Mutating an antibody Fv against an archease domain protein

The target was an archease domain-containing protein from Chloroflexota, possibly just one domain of it: MDEPAWREIEHTADWALEIRGKDHAQLFENAARGMASLLGGRSVGRRTSRKRLRLIAPDWETLLVDWLSELLFWLEEDGLILQDVRIEKVNEMEIRAEATGTKGTDLRRHIKAVTYNDLAIRALEGGLETTIVFDV

The starting Fv, with VH and VL each numbered sequentially, was: VH: EVQLLESGGRLVQPGGSLTLSCAASGFSVNYRGMSWLRQAPGKGLEWVSGIRTHRGYTYYAASVKGRFTISRDNSKNTLYLQMNSLTADDTAVYYCAKPDGYDNLWANLHYWGQGTLVTVSS VL: DIQMTQSPSTLSASVGDRVNITCRASQSIEDFLAWYQQKPGKAPKFLMYKDDGSQTGVPSRFSGSGSGTEFTLTISSLQPDDFATYYCQHGYYPPTTFGQGTKVEIK

Predicted complex (target, then binder):
């Protein structure tokens, strides 16, 4: 119950996050916010950019990697800091979501890729948990 | 600005092989959904193959599955189509294309190359 | 695989006419449909997403409608620049497929 939505865990050469959520929608939202926290940076304006995403994948773990990868690409391509994310629909084949971001500066970390390494979404009492490894 | 430039189309014999290239600029092929499509002379459009996201998941039309392979080289920002076991039915202008943005990697194709002609004939 | 069927295959019309092009899917594709225009010797041009041409600056005479399995592209007053072949495409689940095309010719 009082466990954080995400936490950074030690990894030898890469960065990893442990992510929790009561359901898949919350897990995916928390994963996005956790990834944004690793990237760091600060907003340098009030103008927001909006992105709607629809992704299809063969299973939950692939869908999560694709979700984070598309967000990462969008944020880095446009130089954005994630402000908000909302899952409109998610199931084991498909995610539909909306994200907003603002221009940012002073990014602390660079993520090269979201990986499958050690990726498994596990059921716990009261929700879901996974560990996501980022290649830096 | 986004630009796509196909190359490699030529005359090949039935049963032969050919690799097409699509040089991209204005975006990274590593982070984009991209498609190959074709159009036989006097015929309609046919989607051939697509690749999506950094994982490189690939999809194929039934007519080419097992014979064609889509791939990309991120260092050259180039998309490829390896075509094997070619038949006369594969004669077409081949296009590479991508959507504007991210949503469906194989549909809503906003950007197209000029096309490259592949002719399969004895 | 989802099949897309267009009708008519060929349509003869005069400048100023109202024309309708129909696209039918073999199963529901919800709203995930795109329209393309192609002129001879040119690559296809993305025209509109279902009923929204605002992203491409499409003239207001083009409109789209429908959902599920039947979709219509309407040109309210045909102009000389509109004589072309039109294609629909679904973006629901892979593989994506196109309709066979509708050629709009000068009468």
């Amino acid at each position: 119950m009082d466990e954080p939505a995400w936490r950074e865990i030690e990894h030898t050469a890469d960065w990893a996050l442990e992510i929790r959520g009561k359901d898949h929608a919350q897990l995916f939202e928390n994963a996005a916010r956790g990834m944004a926290s690793l990237l760091g940076g600060r907003s340098v304006g009030r103008r927001t950019s909006r992105k709607r995403l629809r992704l299809i994948a063969p299973d939950w773990e692939t869908l999560l990697v694709d979700w984070l990868s598309e967000l990462l690409f969008w944020l880095e391509e446009d130089g954005l800091i994630l402000q908000d994310v909302r899952i409109e629909k998610v199931n084991e084949m498909e995610i539909r979501a909306e994200a907003t971001g603002t221009k940012g500066t002073d990014l602390r970390r660079h993520i090269k890729a979201v990986t499958y390494n050690d990726l498994a979404i596990r059921a716990l009492e009261g929700g879901l948990e996974t560990t996501i490894v980022f290649d830096v | 600005e986004v630009q796509l430039l196909e190359s490699g189309g030529r005359l090949v014999q039935p049963g032969g092989s050919l690799t097409l290239s699509c040089a991209a600029s204005g975006f990274s092929v590593n982070y984009r959904g991209m498609s190959w499509l074709r159009q036989a002379p006097g015929k309609g459009l046919e989607w051939v193959s697509g690749i999506r996201t950094h994982r490189g998941y690939t999809y194929y039309a039934a007519s080419v599955k097992g014979r064609f392979t889509i791939s990309r080289d991120n260092s050259k920002n180039t998309l490829y189509l390896q075509m094997n076991s070619l038949t006369a039915d594969d004669t077409a202008v081949y296009y590479c294309a991508k959507p504007d943005g991210y949503d469906n990697l194989w549909a809503n194709l906003h950007y197209w190359g000029q096309g490259t002609l592949v002719t399969v004939s004895s | 695989d989802i099949q897309m069927t267009q009708s008519p295959s060929t349509l003869s019309a005069s400048v100023g006419d109202r024309v309708n092009i129909t696209c039918r899917a073999s199963q529901s594709i919800e709203d995930f449909l795109a329209w393309y225009q192609q002129k001879p010797g040119k690559a296809p041009k993305f025209l509109m997403y279902k009923d929204d041409g605002s992203q491409t600056g499409v003239p207001s005479r083009f409109s789209g409608s429908g959902s599920g399995t039947e979709f219509t592209l309407t040109i309210s007053s045909l102009q000389p620049d509109d004589f072309a072949t039109y294609y629909c495409q679904h973006g629901y689940y892979p593989p994506t497929t196109f309709g066979q095309g509708t050629k709009v010719e000068i009468k």

All the structures and binding effects here were computed rather than measured, and the predictions may be mistaken.

We began with VH Y31W + R32T + H54F and VL Y93G, which came out far behind the starting design in the prediction. In that parent, VH Y31 and H54 hydrogen-bonded to the target backbone at K112 and V114, and VH R32 rested on target F73. VL Y93 covered target I56 and M93 and hydrogen-bonded to E94. The mutations removed all those polar groups, but the candidate could not be placed reliably, so the cause stayed unclear.

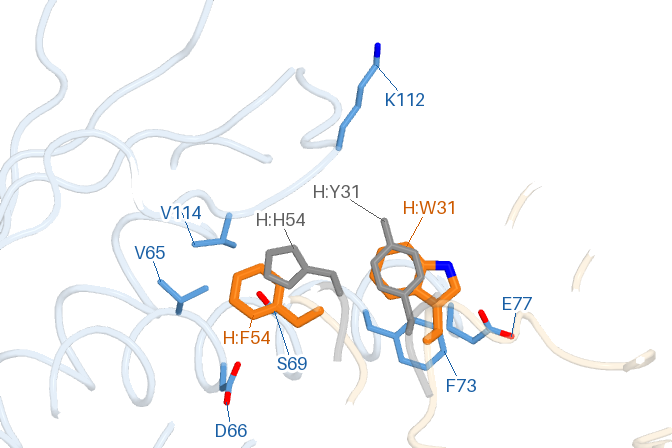
VH H54F and Y31W are overlaid on the parent's pose near target V65, F73, K112 and V114, with old side chains gray, new ones orange and target residues blue. Throughout, dashed lines are the polar contacts of just the one model drawn; the description keeps to bonds found in a majority of the models.

The second candidate, VH R32L + N104R with VL Y92D + Y93D, also fell far behind in the prediction. VH N104 had only grazed target R54 and I56, while VL Y92 bonded to R54 through its backbone. Again there was no trustworthy pose. Placing two carboxylates near the target's hydrophobic I56 and acidic E94 may have been costly, though the VH mutations could also have been responsible.

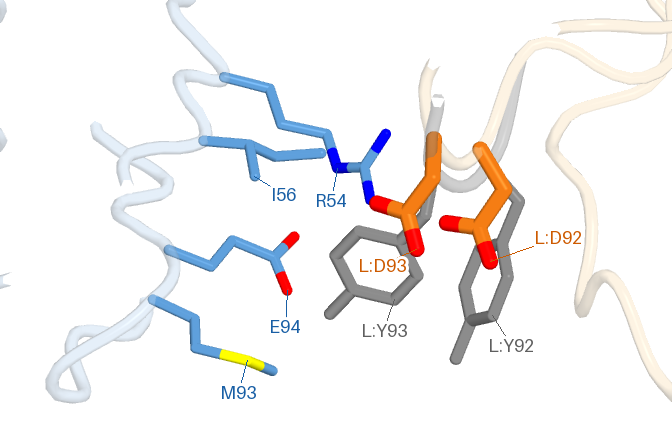
VL Y93D and Y92D are superimposed on the parent's pose beside target R54, I56, M93 and E94.

Next came VH R32S + H54K + Y102W with VL F32Y, and the prediction put it behind the parent. VH Y102 had leaned against target E70, and VL F32 against target R54 and R96. Both rings grew larger while VH lost the arginine on F73, but with the binding geometry uncertain, I could not single out a cause.

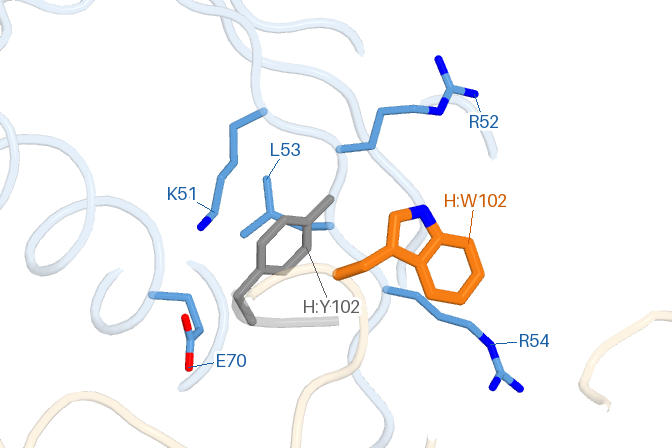
VH Y102W is shown on the parent's pose with target K51, R52, R54 and E70.

VL Y92F + Y93L came out level in the prediction, so the starting design remained the parent. VL F92 kept the backbone hydrogen bond to target R54 and also lay against that residue. VL L93 gave up the bond to target E94 and only brushed R54 and M93. Either the tyrosine's contacts were dispensable, or the phenylalanine made up for them.

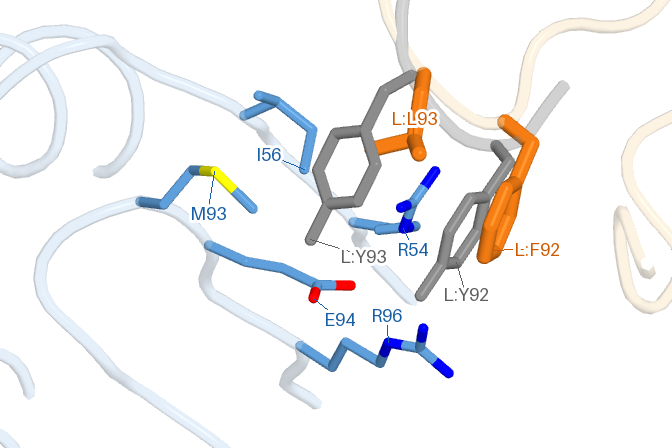
VL Y93L and Y92F appear with target R54, I56, M93 and E94.

VH R55S, on its own, came out ahead in the prediction and became the parent. In CDR-H2, the arginine had lain against target Y116, whereas the serine hydrogen-bonded to D66 on a target helix. A short hydroxyl side chain apparently suited that carboxylate well enough to outweigh losing both the Y116 contact and the bond from VH H54 to the target's V114 backbone.

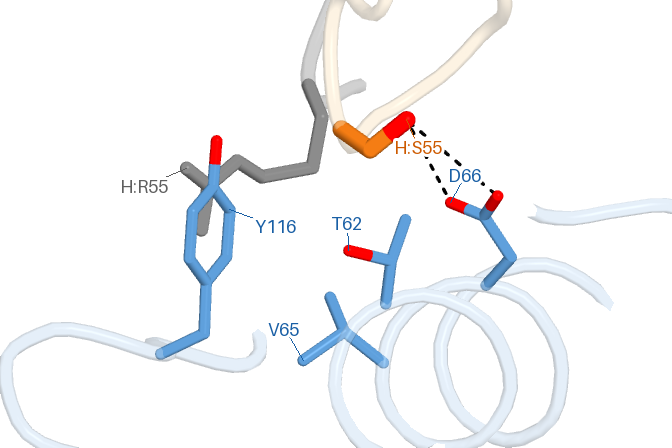
VH R55S is shown among target T62, V65, D66 and Y116.

With VH T53I and VL Y92E + Y93L, the candidate landed far behind in the prediction. VH T53 had sat at the fringe of target D66 and E70, and no dependable pose showed where isoleucine went. Since VL L93 had been tolerated before, suspicion fell on a greasy side chain beside those acids, or on a second attempt at an acid at VL 92.

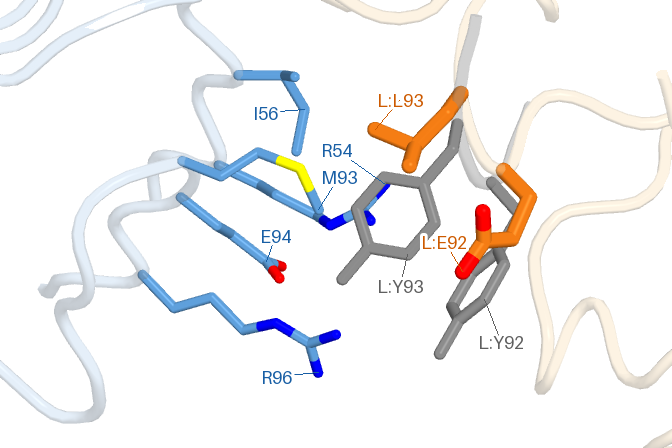
VL Y93L and Y92E are laid over the parent's pose near target R54, I56, M93 and E94.

VH G101R finished even with the parent in the prediction and was set aside. The CDR-H3 glycine had made no lasting contact, and the arginine formed salt bridges with target E77 and D78. Why no gain? Perhaps the cost of ordering a long side chain and stripping water from the charges cancelled the attraction.

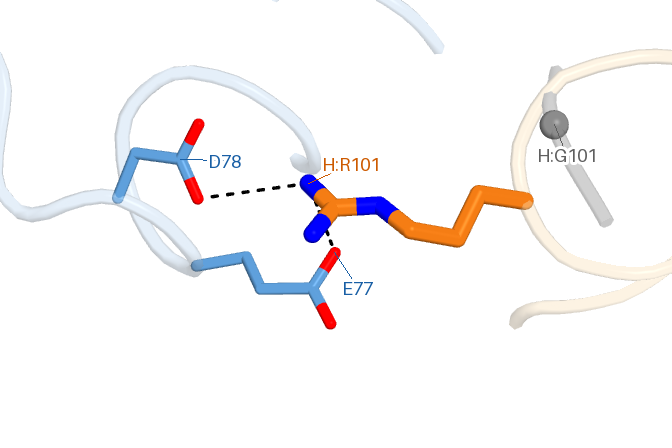
VH G101R is drawn with target E77 and D78.

The combination VH R32L + S55R + L105S came out behind in the prediction. In this parent VH R32 both rested on target F73 and paired with E77, and leucine held neither. The restored VH R55 left target D66 to lie against Y116 and hydrogen-bond to it. VH S105 lost the leucine's contact with target I56 and merely grazed R54. Undoing the helpful serine probably contributed, and the other losses may have added to it.

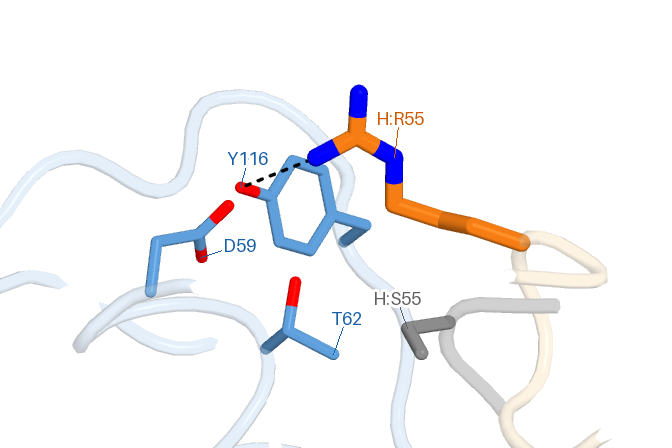
VH S55R appears near target D59, T62 and Y116, with the parent laid onto the new pose.

VH Y102P with VL D51A moved ahead in the prediction, giving us a new parent. Proline touched target K51 and E70 just as tyrosine had, and VL 51 had no persistent contact in either form. Meanwhile VH H54 gained a hydrogen bond to target E70. Proline may have stiffened CDR-H3, or removing the aspartate may have helped indirectly; this candidate could not separate the two.

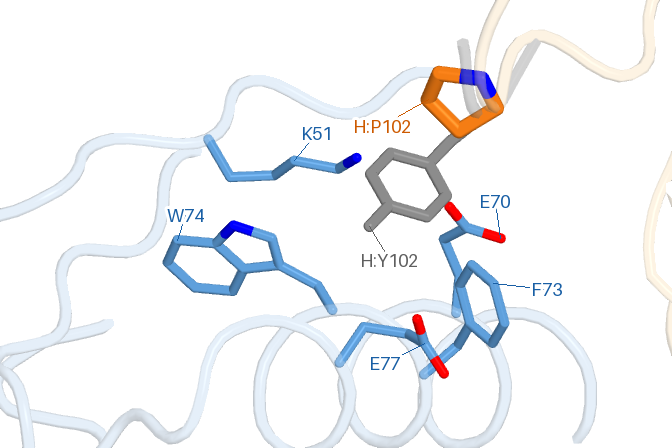
VH Y102P is shown with target K51, E70, F73 and W74.

Then VH Y31R + R52T + H54F + G101R came out ahead in the prediction, and all four mutations were carried forward. VH R31 kept the tyrosine's contact with target F73 and added a salt bridge to E76. VH F54 dropped the histidine's bond to target E70 but spread across S69, E70 and F73, a helix surface that plausibly suited a hydrophobic ring.

There were apparent costs, too. VH R52 had contacted target I56 and A57, bonded to the I56 backbone and formed a salt bridge with D66, while threonine only skimmed D66. VH R101 now sat near the like charge of target K51. The gain belonged to the set as a whole, and H54F had also been part of the very first candidate, so context evidently mattered.

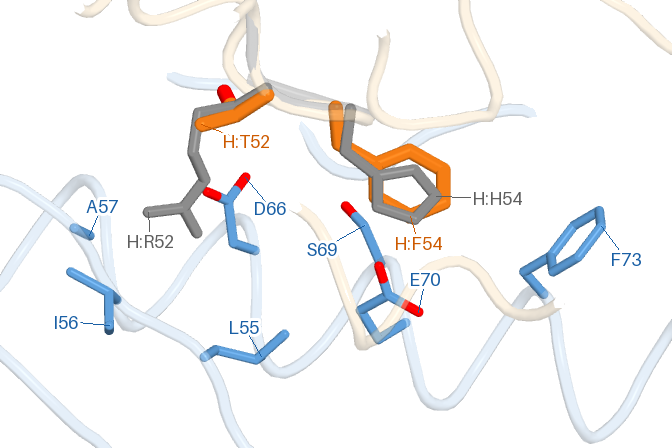
VH H54F and R52T appear with target I56, D66, S69, E70 and F73.

VH F54L with VL G91K dropped behind in the prediction. Leucine did not maintain the ring's contacts with target S69, E70 and F73, and VH S55 lost its backbone hydrogen bond to D66, although VH W106 settled against I56. VL K91 kept the backbone bond to target R54. I would suspect the missing ring, but a new positive charge near that arginine could also have hurt.

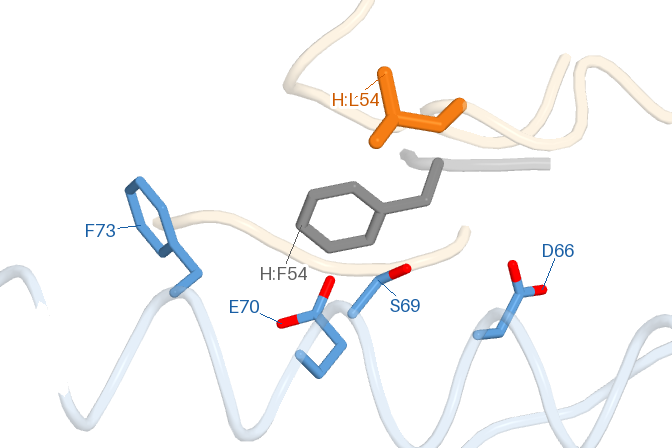
VH F54L is shown beside target D66, S69, E70 and F73.

The prediction also placed VH R32F + S55H + Y59I + P102M behind the parent. VH F32 lost the arginine's hold on target F73 and E77. VH H55 lay against target Y116, giving up the serine's side-chain and backbone bonds to D66. VH I59 lost faint contacts with target I56, A57 and P58, and VH M102 kept F73 but not E70. As with arginine, a larger residue at VH 55 had traded D66 for Y116, which likely explained part of the decline.

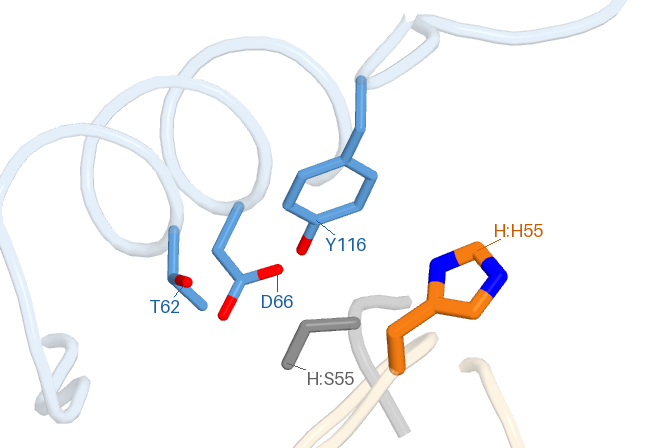
VH S55H is drawn with target T62, D66 and Y116.

Tested alone, VL Y92F came out level in the prediction and was not kept. Both residues hydrogen-bonded to target R54 through the backbone, which suggested that the tyrosine hydroxyl added little.

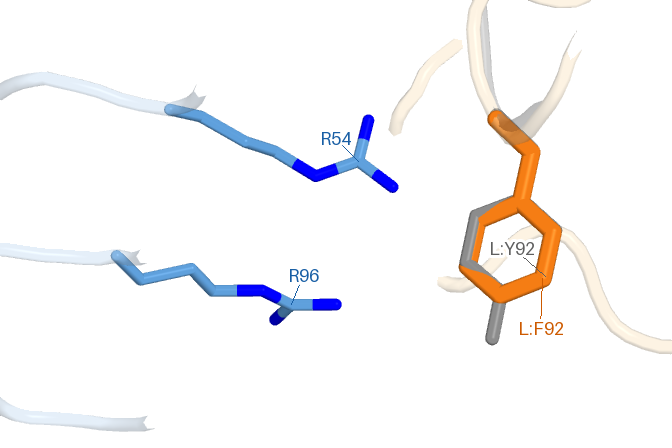
VL Y92F is shown next to target R54 and R96.

VH Y57I likewise tied in the prediction, leaving the parent unchanged. The tyrosine had rested on target P58, and isoleucine touched both P58 and T62. This spot seemed to accept a branched side chain as readily as a ring.

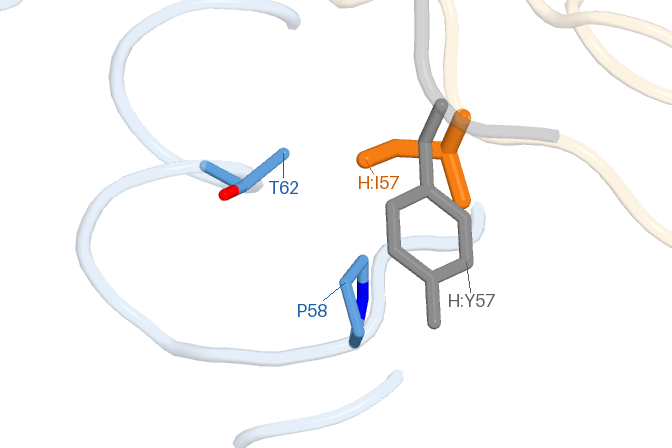
VH Y57I appears with target P58 and T62.

VH T53K + P102H with VL G91Q + Y93N came out neither ahead nor behind in the prediction, and the parent stayed. VH K53 turned a glancing contact with target E70 into a salt bridge. VH H102 left E70, stayed on F73 and hydrogen-bonded to target D78. VL Q91 preserved the backbone bond to target R54, but VL N93 lost the tyrosine's contacts with I56 and E94. Gains on VH may have offset the loss on VL.

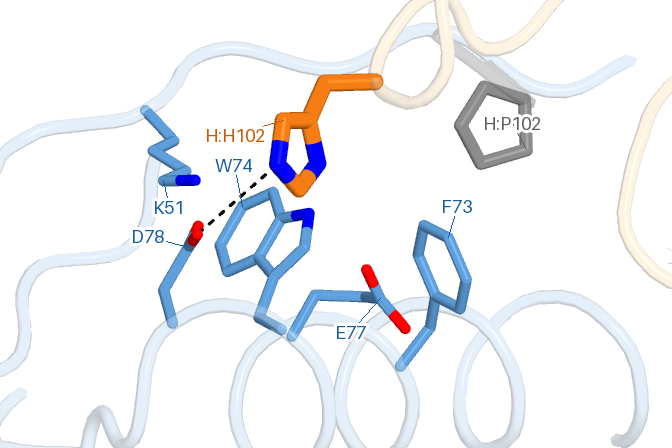
VH P102H is shown near target F73, E77 and D78, with the parent superimposed on the new pose.

VH T53A + D103Y + N108A came out ahead in the prediction and was adopted. VH D103 had only skirted target R52, L53, R54 and E70, whereas tyrosine lay against L53 and R54 on the target strand. VH A53 stayed at the margin of target D66 and E70, and VH 108 made no regular contact before or after. Replacing an acid near E70 with a ring that could cover the strand was the likeliest explanation, though it was never tested alone.

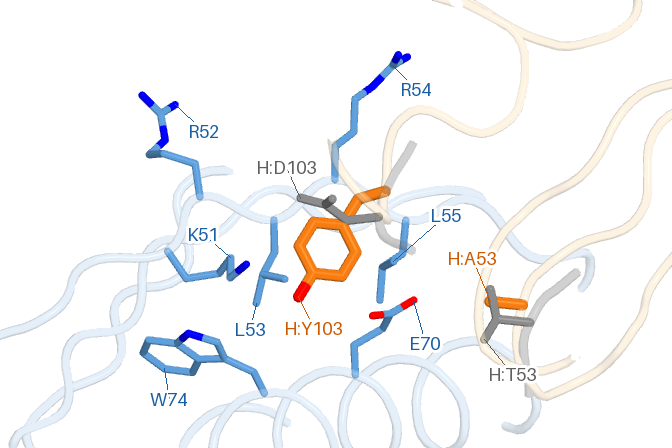
VH D103Y and T53A appear with target R52, L53, R54 and E70.

That candidate was the best overall, far ahead of the start in the prediction and with a confidently modelled interface. It carried VH Y31R + R52T + T53A + H54F + R55S + G101R + Y102P + D103Y + N108A and VL D51A.

Its sequence was: VH: EVQLLESGGRLVQPGGSLTLSCAASGFSVNRRGMSWLRQAPGKGLEWVSGITAFSGYTYYAASVKGRFTISRDNSKNTLYLQMNSLTADDTAVYYCAKPDRPYNLWAALHYWGQGTLVTVSS VL: DIQMTQSPSTLSASVGDRVNITCRASQSIEDFLAWYQQKPGKAPKFLMYKADGSQTGVPSRFSGSGSGTEFTLTISSLQPDDFATYYCQHGYYPPTTFGQGTKVEIK

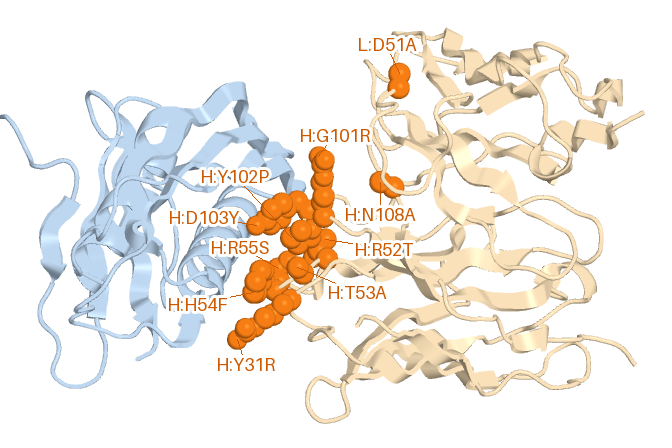
The whole final complex shows the target in pale blue and the binder in pale orange, with side chains that differ from the start as orange spheres.

So what did this target want? On its helix, the predictions favored a small hydrogen-bonding residue at VH 55 facing D66, the only gain isolated by a single mutation. They also favored phenylalanine at VH 54 across S69, E70 and F73, and arginines at VH 31 and 32 against F73. Every candidate that replaced VH R32 fell behind, though always alongside other mutations. At VH 57, either tyrosine or isoleucine served to cover target P58.

Along the target's strands, the favored design laid VH Y103 over L53 and R54, and bonded to R54 through the backbones of VL G91 and Y92. VL F32 lay against target R54 and R96, and VL E30 paired with R96. VL Y93 and P94 covered target I56, with the tyrosine also reaching M93 and E94, although it could be replaced without a net loss in some combinations.

The predictions argued against large residues at VH 55 and, less certainly, against leucine at VH 54 or acids at VL 92 and 93. An extra salt bridge was no guarantee of progress, while fitting the target's helix and strand with well-placed rings and a short polar side chain went with better predicted binding.